# Point mutations in a nanobody against a DUF3805 domain-containing protein

The target was a DUF3805 domain-containing protein from an Acidobacteriota bacterium.

Target sequence: MPVLTDPMGWFTVEVPDGWNRHTEDCVTTLRSPRGIGLLYLSAARHSRGRQDSFGGADFLSRFLRSLGLEVEESEIALTPGLGCRIYTYARRTESAHWTFWSVTDDETALLMSYACSLAELGRESEEVEGIVRSARLYHSAPLH

Starting nanobody, numbered sequentially: EVQLVESGGGLVQAGGSLRLSCVASGITIRLSFLAWYRQPPGNERDWVATIDGSGTKYADSVKGRFTVSRDNAKNTLYLQMNSLEPEDTATYYCWDELTEIWGQGTLVTVSS

Co-folded model of the target and the binder:
């Protein structure tokens, strides 16, 4: 399974063969060759000193607020990842199903969102969940 | 709060061109599914065009004449409308799929 490496080296994910990738303005977009849904990836790190905003569900809630959504922490699920924590929120609109994740440790956060039409819900959920569970975060200082 | 504000509508003769803008606040359009809809006088809203991270899509009635684009730095969605026809007369709306928020609309009138 091909490994997608963030251009800044902050995360990796494993992507099924044949998935299309496009990166613009530090946001990566993934879509299967079947053209079912769209997966967005972006990352953040603490820039100076610790702001503690990556702990708990709070970071995902703030991200969702930046997308115009008000979400309570009780609506956010937590699962373990590869040396990290995975927070998840799902929302259904009139036309689409959305799932959001933050994959975090104490330094780095990977934000992901997936959307597909309601008619196509579930058609690639195992593949998308596999991408999310494969995420690894790297918080070593850059090599000087 | 989320706001979508359209502008650029007006009166134009058939065959003319207009460029509509939708300025967003409270959302990051880079990560959004955004669309243009239009509502002809006395009719239902019709889908016109969509833009997301994988590209653009158009209704058959506007394909080849309209182009949707965005400027992520300005958080602005555009609709370039060329070869306008009287049937394009409508109020044009910007729409965000995730929040289901509509803009206020901008009127385009195409005279014959």
């Amino acid at each position: 399974m091909p490994v997608l490496t963030d251009p800044m080296g902050w995360f990796t994910v494993e992507v099924p063969d044949g998935w299309n990738r496009h990166t613009e303005d530090c946001v990566t977009t993934l879509r299967s060759p079947r053209g079912i849904g769209l997966l967005y990836l972006s990352a953040a790190r603490h820039s100076r000193g610790r702001q503690d905003s990556f702990g708990g569900a709070d970071f995902l809630s703030r991200f969702l607020r930046s997308l115009g959504l008000e979400v309570e922490e009780s609506e956010i699920a937590l699962t373990p990842g590869l040396g990290c924590r995975i927070y998840t929120y799902a929302r259904r609109t009139e036309s689409a199903h959305w799932t959001f994740w933050s994959v975090t440790d104490d330094e780095t956060a990977l934000l992901m969102s997936y959307a597909c039409s309601l008619a196509e819900l579930g058609r690639e959920s195992e593949e998308v969940e596999g991408i999310v569970r494969s995420a690894r975060l790297y918080h070593s200082a850059p090599l000087h | 709060e989320v706001q979508l504000v359209e502008s650029g509508g007006g009166l134009v003769q058939a065959g003319g061109s207009l460029r509509l803008s939708c300025v967003a606040s409270g959302i990051t359009i880079r990560l959004s599914f955004l669309a243009w809809y239009r509502q002809p006088p006395g009719n239902e809203r019709d889908w016109v065009a969509t833009i997301d991270g994988s590209g653009t899509k158009y209704a058959d009635s506007v394909k080849g004449r309209f182009t949707v684009s965005r400027d992520n730095a300005k958080n602005t969605l555009y609709l370039q409308m060329n070869s306008l026809e009287p049937e394009d007369t409508a109020t044009y709306y910007c729409w965000d799929e995730l929040t289901e928020i509509w803009g206020q609309g901008t009127l385009v009138t195409v005279s014959s």

All structures and effects on binding described here were computed, not measured.

## Leu98Phe

Leu98, in the nanobody's CDR3, lay against target Leu67, Leu69, Trp98 and Phe100, with its backbone hydrogen-bonded to target Arg91. The phenylalanine mutant ranked far lower than the starting design and had no reliable binding mode. A rigid ring probably did not fit this hydrophobic pocket.

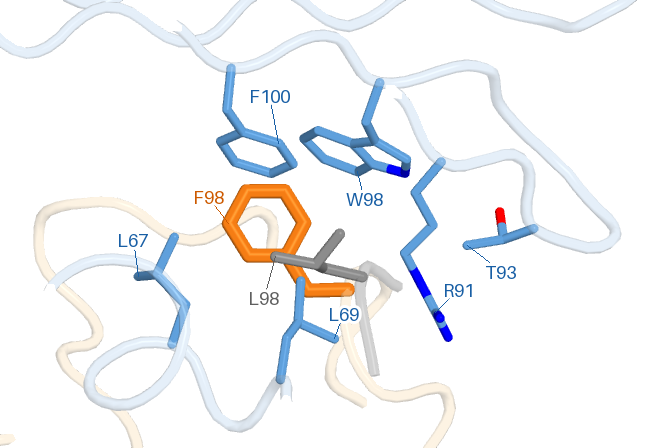
Leu98Phe near target Leu67, Leu69, Trp98 and Phe100, with the old side chain gray, the new one orange and target residues blue. Each close-up shows one of several predicted models, with close polar atoms joined by dashes; only those that persist from model to model count as bonds in the text.

## Leu31Pro

In CDR1, Leu31 touched target Val27, Tyr40, Phe63 and Leu67. Proline was predicted to be severely damaging, and the nanobody could not be placed with confidence. It likely filled less of the patch while constraining the loop.

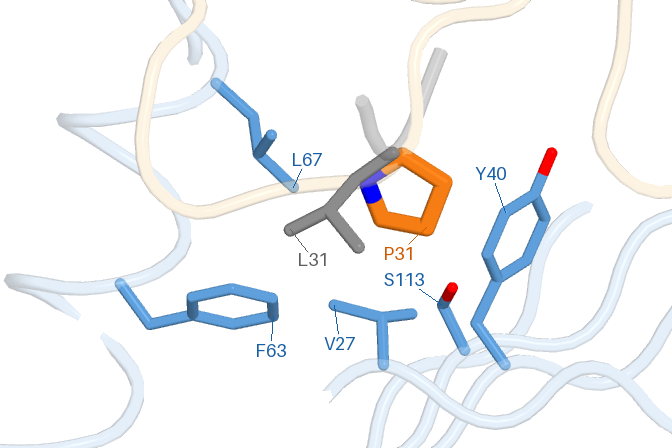
Leu31Pro overlaid on the starting pose, with target Val27, Tyr40, Phe63 and Leu67.

## Phe33Asp

Phe33, also in CDR1, rested on target Leu38, Tyr40, Trp98 and Ala115. Aspartate was predicted to be tolerated, without displacing the starting design as the incumbent. It still touched target Trp98 and hydrogen-bonded to Tyr40, perhaps offsetting the lost packing.

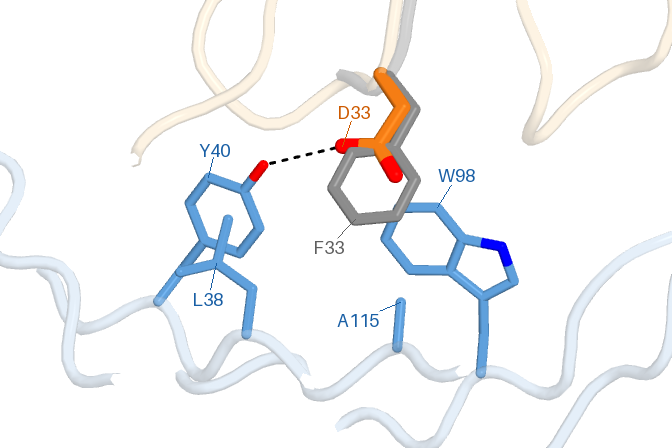
Phe33Asp with target Leu38, Tyr40, Trp98 and Ala115.

## Asp52Val

Asp52 in CDR2 contacted target Leu38. The calculation disfavored valine. Although it reached both Leu38 and Tyr40, the neighboring binder Ser54 lost its hydrogen bond and packing with target Arg31, which may have outweighed the gain.

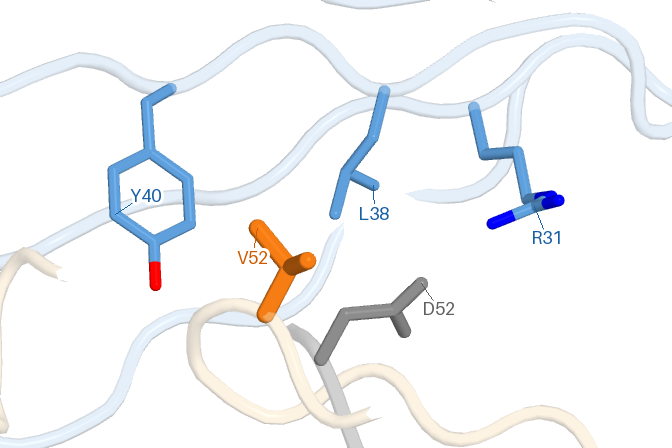
Asp52Val with target Arg31, Leu38 and Tyr40.

## Leu31Phe

Phenylalanine replaced the leucine that sat among target Val27, Tyr40, Phe63 and Leu67. This mutant ranked higher and became the incumbent. The ring kept those partners and extended to target Ser42, presumably filling a broad, partly aromatic patch more completely.

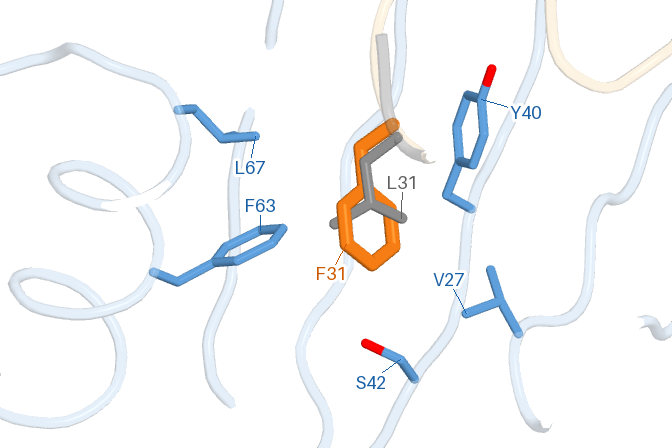
Leu31Phe with target Val27, Tyr40, Ser42, Phe63 and Leu67.

## Ile27His

Ile27 in CDR1 leaned on target Leu67. Histidine was computed to be favorable and was carried forward alongside Phe31. It touched target Leu67 and Gly68, while binder Thr28 gained packing on Leu67 and binder Arg30 bonded to the backbone of target Glu24. Other contacts disappeared, including that of Phe31 with target Ser42, so the benefit may have come from the loop resettling as a whole.

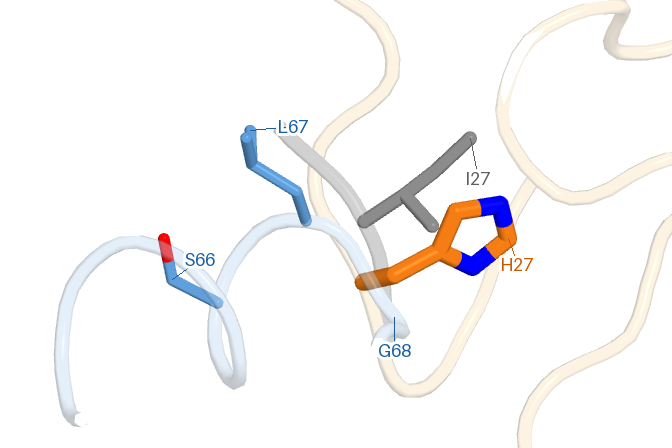
Ile27His with target Ser66, Leu67 and Gly68.

## Glu100Val

Glu100 in CDR3 formed a salt bridge with target Arg91, touched Thr93 and hydrogen-bonded to the backbone of Glu94, despite that residue's like charge. Valine ranked far below the incumbent. It only grazed Arg91, and binder Arg30 lost its own salt bridge to target Asp25. The carboxylate's interactions were apparently worth much more than any relief from repulsion.

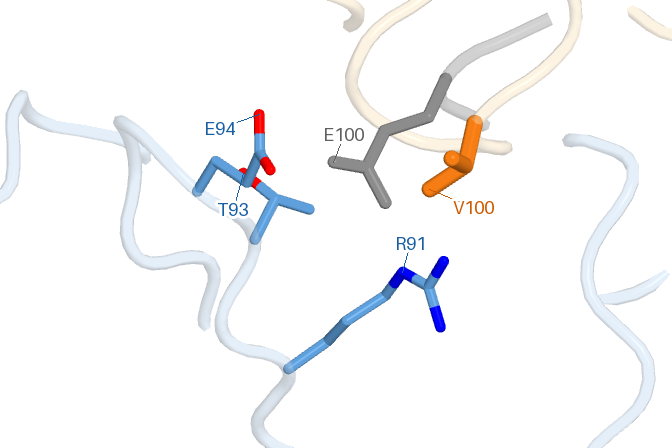
Glu100Val with target Arg91, Thr93 and Glu94.

## Phe33Lys

In the incumbent, Phe33 contacted target Trp98 and Ala115. Lysine was strongly disfavored by the calculation, which found no dependable pose. Since aspartate had been tolerated in the starting design, charge as such seems an insufficient explanation; lysine's length or positive sign may have been the difficulty.

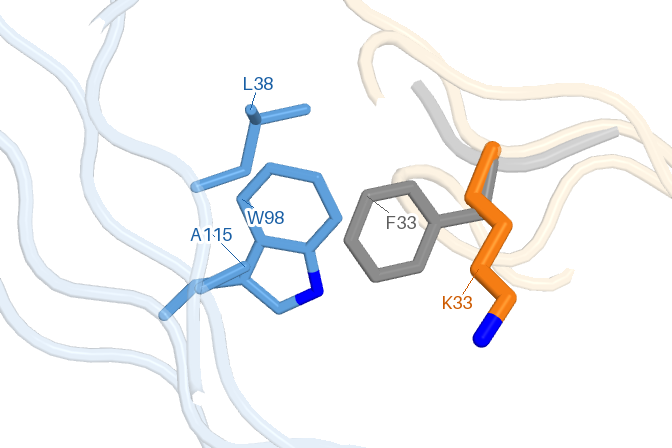
Phe33Lys overlaid on the incumbent's pose, with target Leu38, Trp98 and Ala115.

## Phe33Ile

The same ring, lying against target Trp98 and Ala115, was next exchanged for isoleucine. The mutation was predicted to be advantageous and joined His27 and Phe31 in the incumbent. Ile33 touched only Trp98, while binder Ser54 picked up target Leu38. A compact side chain may have let CDR2 settle better, though the contacts do not fully explain the gain.

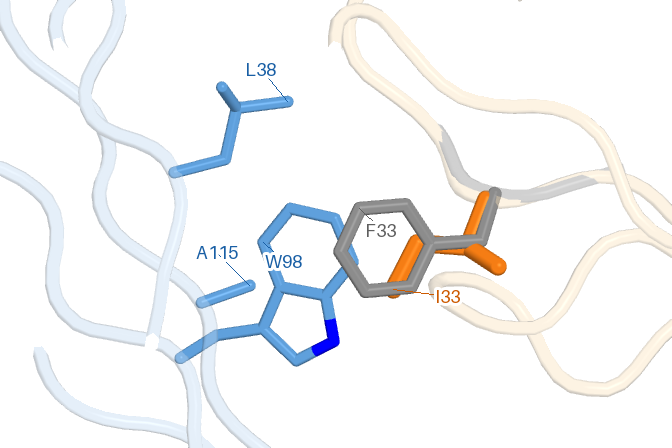
Phe33Ile with target Leu38, Trp98 and Ala115.

## Gly53Leu

Gly53 in CDR2 hydrogen-bonded through its backbone to target Tyr40. Leucine was computed to be unfavorable. It packed against target Thr29 and Tyr40, but the hydrogen bond vanished, as did the packing of binder Ser54 on target Arg31. A side chain here probably hindered the backbone's close approach.

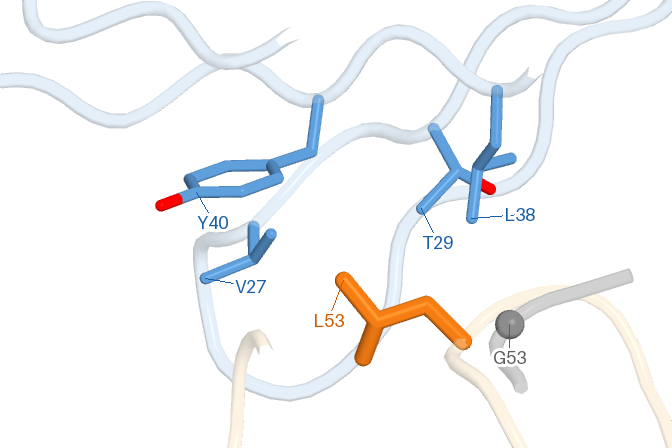
Gly53Leu with target Val27, Thr29, Leu38 and Tyr40.

## Thr99Leu

Thr99 in CDR3 sat against target Gly68. With leucine, the design ranked much lower and yielded no trustworthy complex. There may have been too little room for a longer side chain so near the target's backbone.

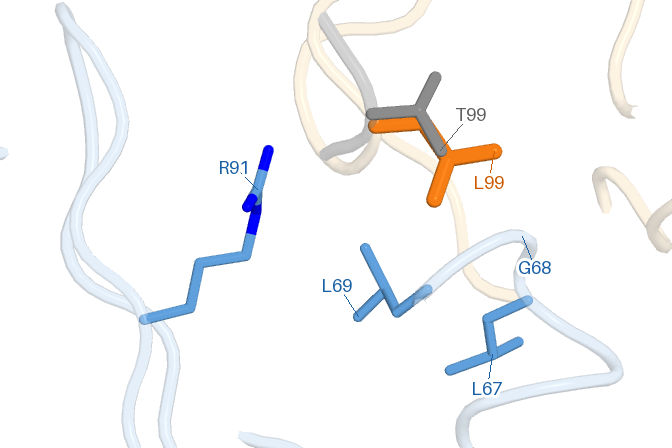
Thr99Leu overlaid on the incumbent's pose, with target Leu67, Gly68 and Leu69.

## Thr99Ser

Serine removed a methyl group from the same threonine beside target Gly68. The calculation disfavored this mutant. Ser99 still touched Gly68, but binder Phe31 lost target Leu67. Taken with the leucine result, this suggested that threonine's size and branching suited the spot.

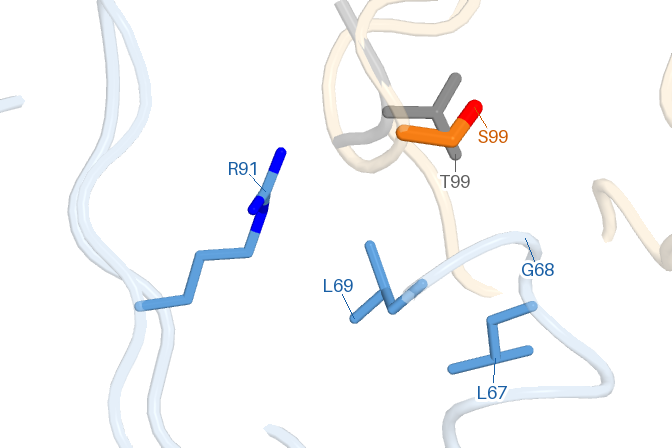
Thr99Ser with target Leu67, Gly68 and Leu69.

## Ser54Arg

Ser54 in CDR2 hydrogen-bonded to target Arg31 and packed against it and Leu38. Arginine ranked about level with the incumbent, so serine stayed. Arg54 kept the packing, bonded to Arg31 through its own backbone and reached the backbones of target Gly35 and Ile36. Those added bonds were perhaps offset by placing a positive charge beside Arg31.

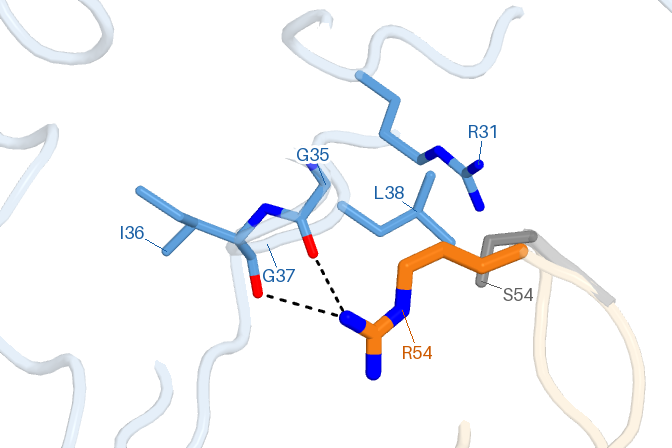
Ser54Arg with target Arg31, Gly35, Ile36 and Leu38.

## Phe31Met

Phe31 now spanned target Val27, Tyr40, Phe63 and Leu67. Methionine was computed to be highly unfavorable. It retained only Tyr40 and Phe63, and binder Arg30 lost its contacts with target Glu24 and Val27. A slim, flexible chain seemingly could not cover the width of the patch as leucine and phenylalanine had.

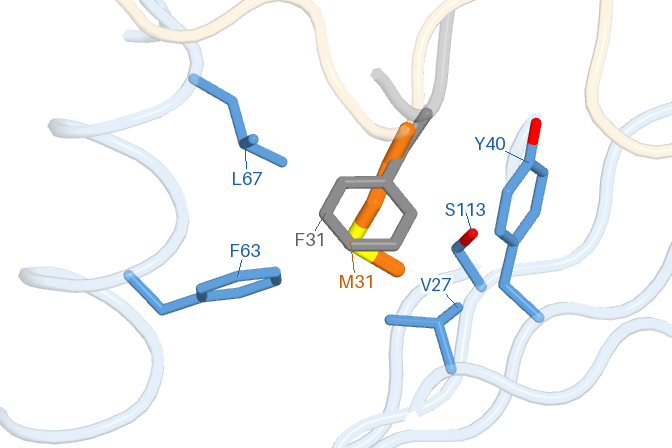
Phe31Met with target Val27, Tyr40, Phe63 and Leu67.

## Gly53Pro

Proline replaced the glycine whose backbone bonded to target Tyr40. The mutation was predicted to be very damaging. Pro53 touched target Leu38 and Tyr40 without that bond, and binder Arg30 and Phe31 both lost target Val27. As with leucine, new packing apparently could not compensate, and proline's rigidity may have spread the disturbance to CDR1.

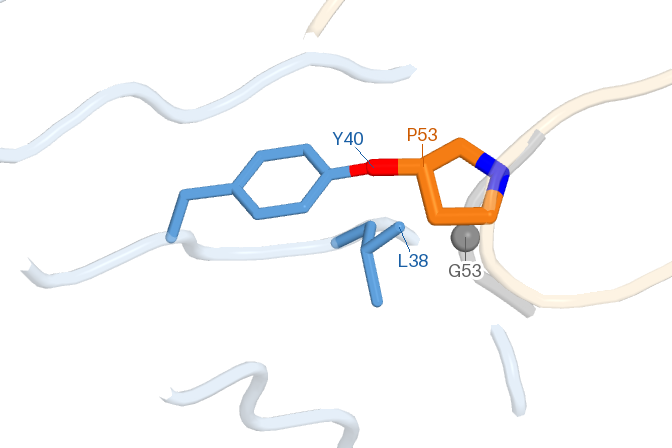
Gly53Pro with target Leu38 and Tyr40.

## Leu98Asn

Leu98 still occupied the pocket formed by target Leu67, Leu69, Trp98 and Phe100. Asparagine ranked far lower, with no credible placement of the nanobody. Its size is close to leucine's, so burying a polar amide among hydrophobic residues was the likely cost.

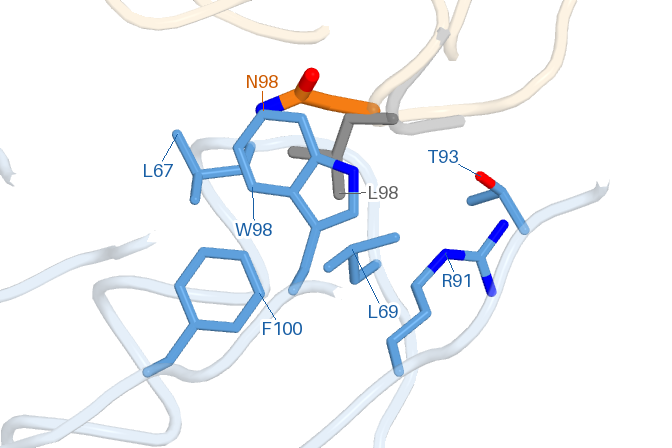
Leu98Asn overlaid on the incumbent's pose, with target Leu67, Leu69, Trp98 and Phe100.

## Ile27His, Leu31Phe and Phe33Ile together

The best design carried these three CDR1 mutations. It ranked far higher than the starting nanobody, and its interface was predicted with confidence.

Final sequence: EVQLVESGGGLVQAGGSLRLSCVASGHTIRFSILAWYRQPPGNERDWVATIDGSGTKYADSVKGRFTVSRDNAKNTLYLQMNSLEPEDTATYYCWDELTEIWGQGTLVTVSS

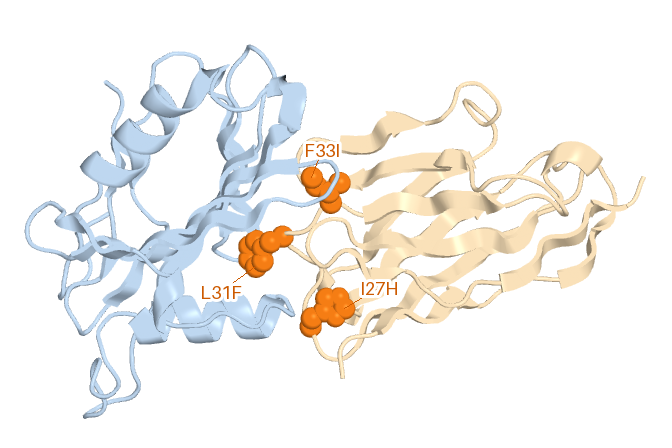
The final complex, with the target pale blue, the nanobody pale orange and the mutated side chains as orange spheres.

## What the target asks of a binder

The predictions favored hydrophobic anchors matched to their sites: leucine at binder position 98, in the pocket lined by target Leu67, Leu69, Trp98 and Phe100, and phenylalanine at position 31, across target Val27, Tyr40, Phe63 and Leu67. Compact isoleucine was preferred at 33, beside target Trp98, while histidine at 27 and threonine at 99 suited the edge around target Gly68.

Around these, the calculation favored keeping binder Glu100 paired with target Arg91, Gly53 bonded to target Tyr40, and Asp52 rather than valine. Position 54 accepted serine or arginine. Binder Arg30 paired with target Asp25, and binder Glu97 bonded to target Thr93, Ser95 and Trp98, but neither was tested by mutation.

The predictions argued against a ring or a polar amide at 98, proline or methionine at 31, lysine at 33, and resizing Thr99. They also disfavored trading polar bonds for hydrophobic packing at 53 and 100.